Student: The target is a DUF4952 domain-containing protein from Burkholderiaceae.

Target sequence: MKWLVNAMLSCCLAVVSAGTTSHAGETSNVHAKTVQRQPSLACGNHCDERPEPPLSCGDYLKQIGRQHWKLTFLKCKPVMMDAPKIPGFEAIYRVDGSHLDEVDTWLTTWADWKRLRFSCCQWDAPEGFYRDKSGSEYIINMGADAYVNGHMIDQRKDFAKLPFAILTVTHYLYSP

Starting binder: MIVRIPFSYYDEDGDEHEYDVTGELTDDDGDTVARILSILDEDGNDATVDDDHEDSIIYKLRNA

In silico complex, binder last:
Amino acid sequence: MKWLVNAMLSCCLAVVSAGTTSHAGETSNVHAKTVQRQPSLACGNHCDERPEPPLSCGDYLKQIGRQHWKLTFLKCKPVMMDAPKIPGFEAIYRVDGSHLDEVDTWLTTWADWKRLRFSCCQWDAPEGFYRDKSGSEYIINMGADAYVNGHMIDQRKDFAKLPFAILTVTHYLYSP
Amino acid sequence: MIVRIPFSYYDEDGDEHEYDVTGELTDDDGDTVARILSILDEDGNDATVDDDHEDSIIYKLRNA
């Protein structure tokens, strides 16, 4: 349907779960943003469950003690896994291409992260995972568009030619 | 042949842009040629993308 998933980074609205939905990478709306309004819609099959903390949007890397000085925190926004409908929050960071290999490698030191791969026409990886000391779970994604000024950047040695990559850290309030 | 694919990207401010792309594949002397027929945003409105994203869309259409 619409997209997108692109769709990809398939986590996004969802970690685009199985099913036909897109994840909320953005987008899907959003008038389901507030936890108060979401619980009735989002709780579909979860109405008797308590949401899992953190219960609000924020700089999750800072909160869990996994900051990297080359990451710029841009924003956090509500998202919705599309099937099943599960609300969550997505912290979004930017990485300059000149530091992308360093950040990509750093993620492997603490998350279940497989490192970026080229698959035309982007760099991405399977979703990463992290569970902090309190038991809170986070989904990690990172990607970058590979076409830059009409040229395909398809080698890791050329990461510095990418203008930026986007790292997302997503927390869903309920288990699927 | 008519092909529809999703396409999305994050911009440098962290905003995700999502589209529904319709393209046409034709055979030109054994080569698959793709052209974009429409790009629709999430609201179903016509949209445009920059040249680099258009190139990505063409490639994805050819390999859909």

Every structure and binding outcome discussed here is computed rather than measured.

What does E12A+D55L do? Binder Glu12 makes a backbone hydrogen bond with target Arg94 and rests against Phe164, while the binder's helical Asp55 lies against target Tyr147.

Tutor: The predicted effect is positive, and this becomes the working design. Ala12 and Leu55 keep those contacts. A backbone bond needs no glutamate, and leucine probably suits an aromatic ring better than aspartate does, though neither mutation is tested alone.

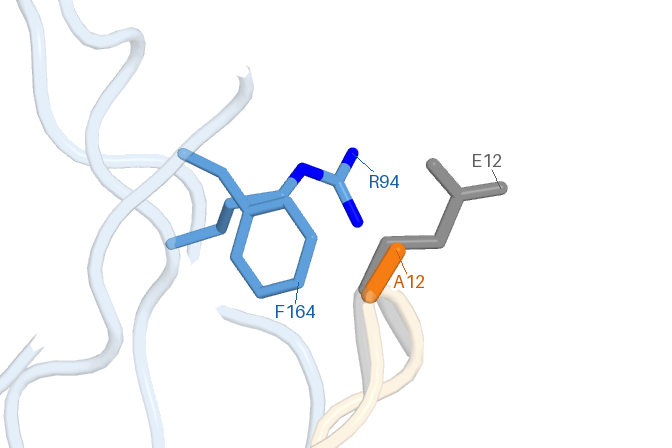
E12A, with the old side chain gray, the new one orange, and target Arg94 and Phe164 blue. Throughout, dashed lines are the polar contacts of just the one model drawn; the description keeps to bonds found in a majority of the models.

Student: What about G14F+L55W+S56T? Leu55 meets target Tyr147, Ser56 grazes target Cys121 and Tyr147, and Gly14, in the binder's second strand, skims target Leu74, Lys75, Ile92 and Ile166.

Tutor: The calculation strongly disfavors it and finds no reliable placement for the binder. The two bulky rings may crowd the interface, but no dependable contacts confirm that.

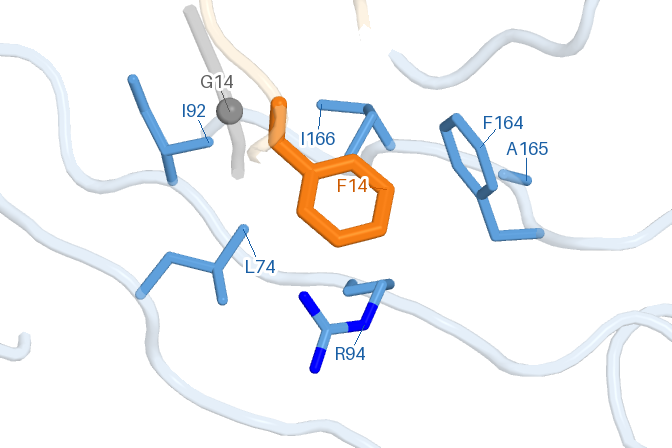
G14F laid onto the earlier design's pose, near target Leu74, Ile92 and Ile166.

Student: And F7Y+D28E+Y59S? Phe7 and Asp28 lack stable target contacts, while helical Tyr59 lies against target Cys120 and Cys121.

Tutor: This mutant is predicted to boost binding and becomes the working design. Ser59 hydrogen-bonds to target Tyr147 and Tyr7 brushes target Met1, although binder His53 loses its hydrogen bond to target Asp145. The new bond may contribute to the shared gain.

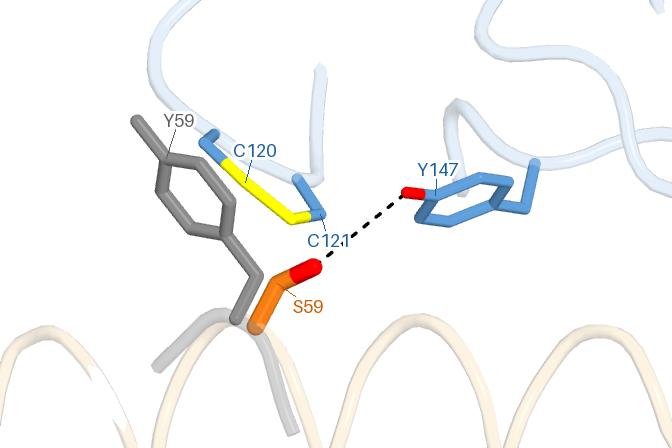
Y59S beside target Cys120, Cys121 and Tyr147.

Student: How does Y7H+L55A+S56L fare? Tyr7 brushes target Met1, Leu55 now covers target Tyr147 and Gly150, and Ser56 grazes target Cys121 and Tyr147.

Tutor: The predicted effect is strongly negative. His7 loses contact, Ala55 keeps only Tyr147, and Leu56 presses against target Cys121 and Asp145. Alanine may be too short, and burying charged Asp145 under leucine could also be costly.

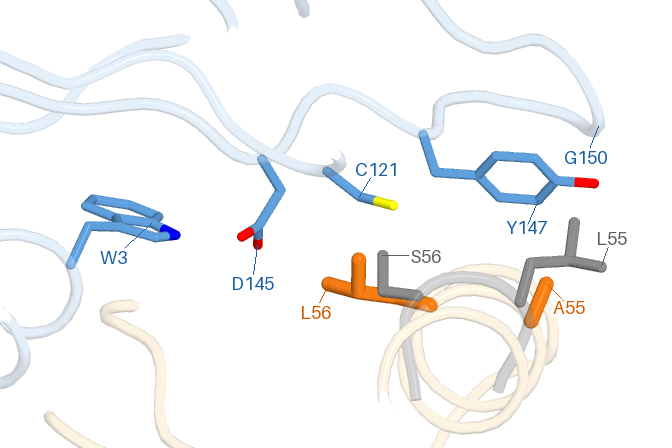
S56L and L55A near target Cys121, Asp145, Tyr147 and Gly150.

Student: Take P6N+Y9W+D11E+L55S. Besides Leu55, it changes the binder's first strand, where Pro6 has no lasting contact, Tyr9 skims target Trp3 and Asp145, and Asp11 skims target Phe164 and Ile166.

Tutor: It is predicted to diminish binding greatly. The new strand residues make only faint contacts, Ser55 misses target Gly150, and binder Tyr10 loses its hydrogen bond to target Glu90. Either loss could matter.

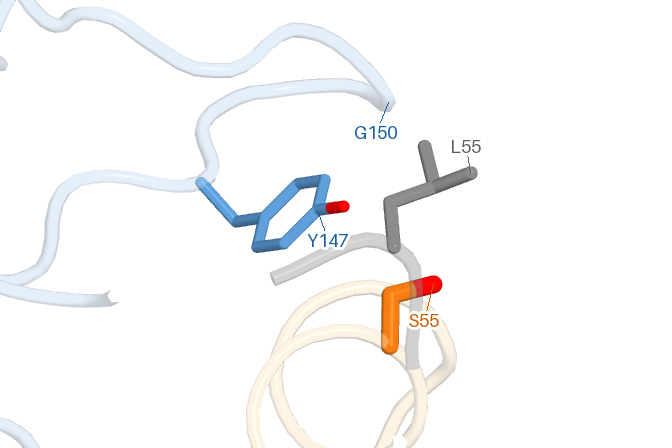
L55S beside target Tyr147 and Gly150.

Student: What of Y9R+A12S+L55E? Along with Tyr9 and Leu55, it replaces Ala12, the loop residue meeting target Arg94 and Phe164.

Tutor: It is heavily disfavored by the calculation. Ser12 preserves alanine's contacts, Arg9 grazes target Asp145, and Glu55 touches target Tyr147 but not Gly150. Putting a charge where leucine lay against the ring is a plausible cause.

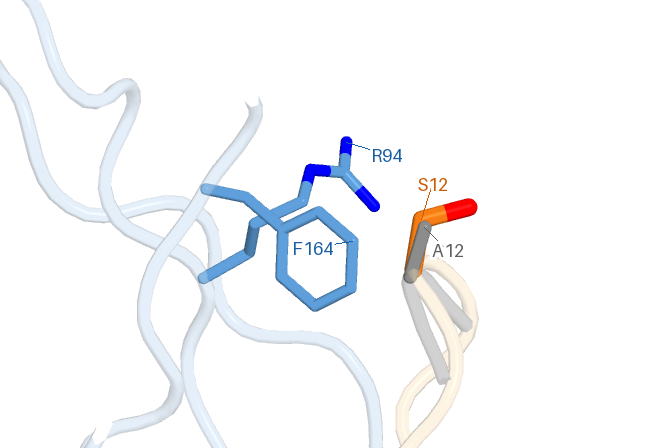
A12S beside target Arg94 and Phe164.

Student: And E16I+L55F+S56E? Glu16 forms a salt bridge with target Lys77, while Leu55 and Ser56 both adjoin target Tyr147.

Tutor: The predicted effect is large and negative. Ile16 cannot form the bridge, Phe55 contacts only Tyr147, and Glu56 sits against target Cys121 and Asp145. Binder His53 regains its hydrogen bond, but the lost bridge and neighboring negative charges probably outweigh that.

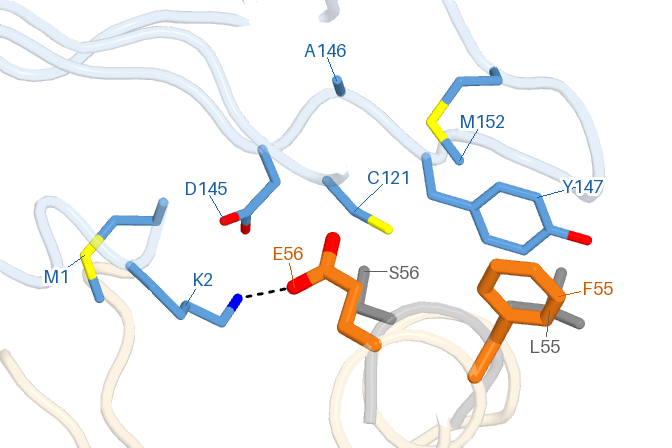
S56E and L55F near target Cys121, Asp145 and Tyr147.

Student: What happens with Y9H+D27E? Tyr9 lightly touches target Trp3 and Asp145, and Asp27 has no consistent partner.

Tutor: Predicted binding is essentially unchanged, so the working design stays. His9 still grazes Asp145 and Glu27 remains unengaged, suggesting that neither position contributes much.

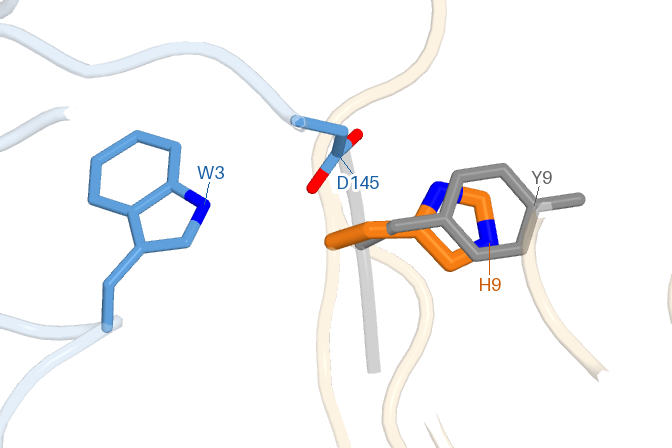
Y9H beside target Trp3 and Asp145.

Student: How about E18N+D46P+S59D+N63M? Glu18 brushes target Lys2, Ser59 hydrogen-bonds to target Tyr147, and Asp46 and Asn63 make no stable contacts.

Tutor: The calculation favors it, and all four mutations enter the working design. Asp59 keeps the hydrogen bond while nestling against target Cys120, Cys121 and Tyr147, and Met63 also reaches Cys120. Asn18 and Pro46 have no steady partners, so closer packing along the helix is the likeliest explanation.

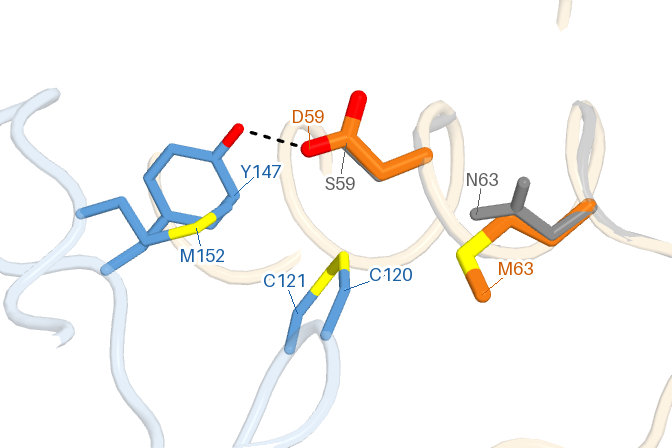
S59D and N63M near target Cys120, Cys121 and Tyr147.

Student: Consider Y9L+Y10L+D11M+D15A. Tyr10 lies against target Met1, Leu4, Ile166 and Thr168 and hydrogen-bonds to Glu90. Binder Asp15 pairs with target Lys75, while Tyr9 and Asp11 make glancing contacts.

Tutor: Binding is predicted to diminish sharply. Leu10 retains only Ile166, Ala15 loses the salt bridge, and Leu9 and Met11 add no contacts. The bridge from binder Glu16 to target Lys77 also disappears. Together these losses probably loosen the strands' hold.

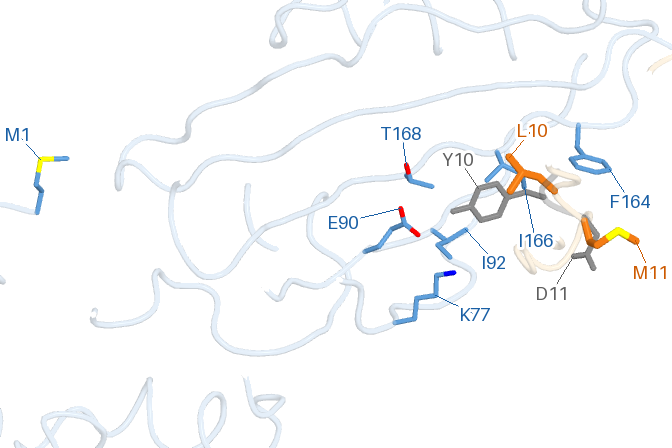
Y10L and D11M near target Glu90, Phe164, Ile166 and Thr168.

Student: What does Y7F+D13Q+L55V do? Tyr7 now grazes target Asp145, Asp13 skims target Leu74, Lys75 and Arg94, and Leu55 covers target Tyr147 and Gly150.

Tutor: Its predicted effect is negative. Phe7 loses contact, Gln13 keeps the same light touches, and Val55 reaches only Tyr147. Valine is hydrophobic too, so leucine's shape may matter, though this mutant doesn't isolate it.

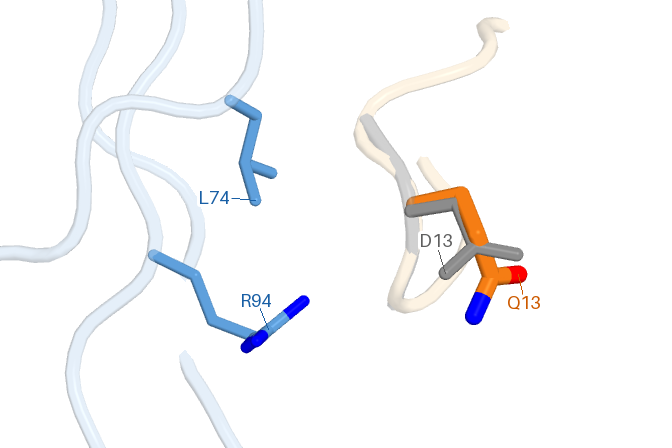
D13Q beside target Leu74 and Arg94.

Student: And S8Y+N18Y+D52T? Ser8 brushes target Met1 and Asn18 is unengaged. Helical Asp52 rests on target Tyr147 and Val148 and hydrogen-bonds to the backbone of Asn149 and Gly150.

Tutor: This is strongly disfavored by the calculation. Tyr8 settles against target Met1 and Lys2, and Tyr18 stays free, but Thr52 keeps only Tyr147. Binder Leu55, Asp59 and Met63 also lose contacts, suggesting that aspartate's grip on the target loop positions the whole helix.

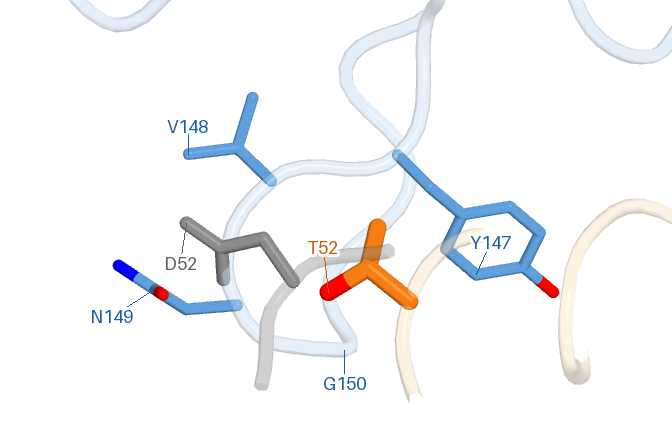
D52T beside target Tyr147, Val148, Asn149 and Gly150.

Student: What about Y10L+E16P, replacing the tyrosine bonded to target Glu90 and the glutamate paired with target Lys77?

Tutor: The predicted effect is strongly negative, and the binder's placement becomes uncertain. Contacts therefore can't explain it, but leucine lacks the ring, and proline removes a charge and may distort the strand.

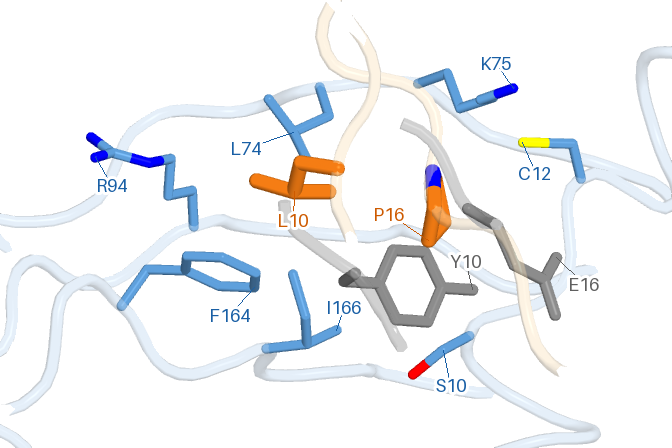
Y10L and E16P with target Leu74, Lys75, Arg94 and Phe164.

Student: How does H53L+D59Y turn out? His53 leans on target Asp145, while Asp59 contacts target Cys120 and Cys121 and bonds to Tyr147.

Tutor: It is predicted to diminish binding substantially. Leu53 meets target Lys2 instead, and Tyr59 keeps the cysteines but loses Tyr147. Binder Leu55 and Met63 lose contacts too, so despite new ones elsewhere, the helix probably sits less well.

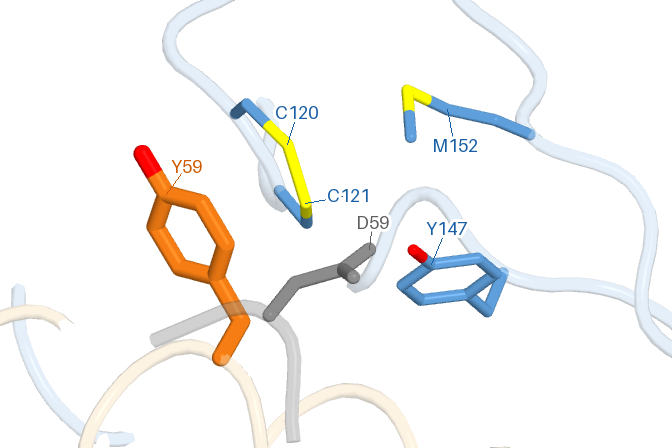
D59Y beside target Cys120, Cys121 and Tyr147.

Student: And Y10F+A12W? Tyr10 bonds to target Glu90 amid Met1, Leu4, Ile166 and Thr168, and Ala12 meets target Arg94 and Phe164.

Tutor: The predicted effect is about neutral, leaving the working design unchanged. Phe10 keeps Ile166 and Thr168, while Trp12 retains alanine's contacts and also lies along Arg94. Perhaps the ring at position 10 matters more than its hydroxyl, or tryptophan offsets a loss.

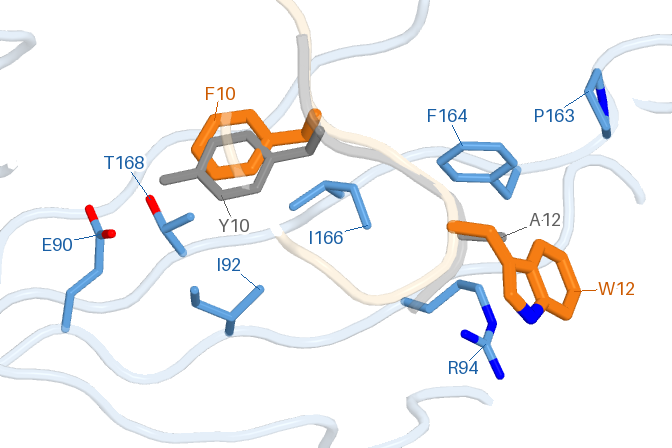
Y10F and A12W near target Glu90, Arg94, Phe164 and Ile166.

Student: What of Y7W+A12W? Tyr7 grazes target Asp145, and Ala12 again starts beside target Arg94 and Phe164.

Tutor: The calculation disfavors it. Trp12 again lies along Arg94, Trp7 finds no stable partner, and the binder shifts. Since Trp12 was tolerated alongside Phe10, Trp7 may be responsible, but the contacts don't settle it.

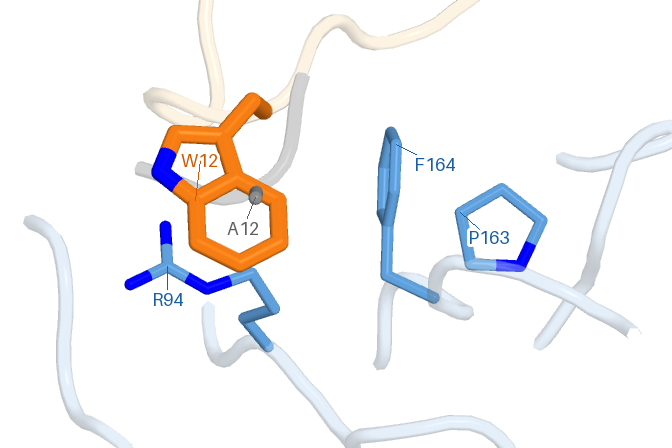
A12W beside target Arg94, Pro163 and Phe164.

Student: Which design comes out best overall?

Tutor: The working design carrying F7Y+E12A+E18N+D28E+D46P+D55L+Y59D+N63M. The calculation favors it greatly over the start and models its interface confidently.

Final binder: MIVRIPYSYYDADGDEHNYDVTGELTDEDGDTVARILSILDEDGNPATVDDDHELSIIDKLRMA

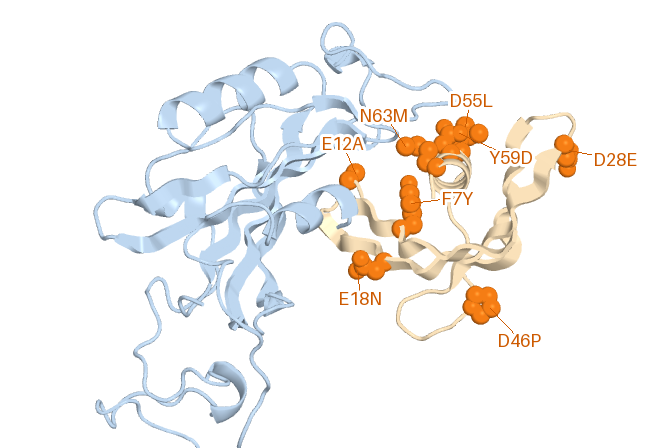
The final complex, with the target pale blue, the binder pale orange, and side chains that differ from the start as orange spheres.

Student: So what does this target want from a binder?

Tutor: On the binder's strands and loop, the predictions favor an aromatic residue at 10 against target Ile166 and Thr168, a backbone hydrogen bond from 12 to target Arg94, for which alanine suffices, and acidic residues at 15 and 16 facing target Lys75 and Lys77.

On the helix, they favor Asp52 bonded to the target loop's backbone, His53 beside target Asp145, and Leu55 over target Tyr147 and Gly150. Position 59 suits a small polar side chain that bonds to Tyr147, with Met63 reaching target Cys120.

They disfavor mutants that replace Asp52 or Leu55, put leucine at 10, restore tyrosine at 59, enlarge Gly14 or Ser56, or remove the salt bridges. Because mutations always come in groups here, each single-position preference remains an inference.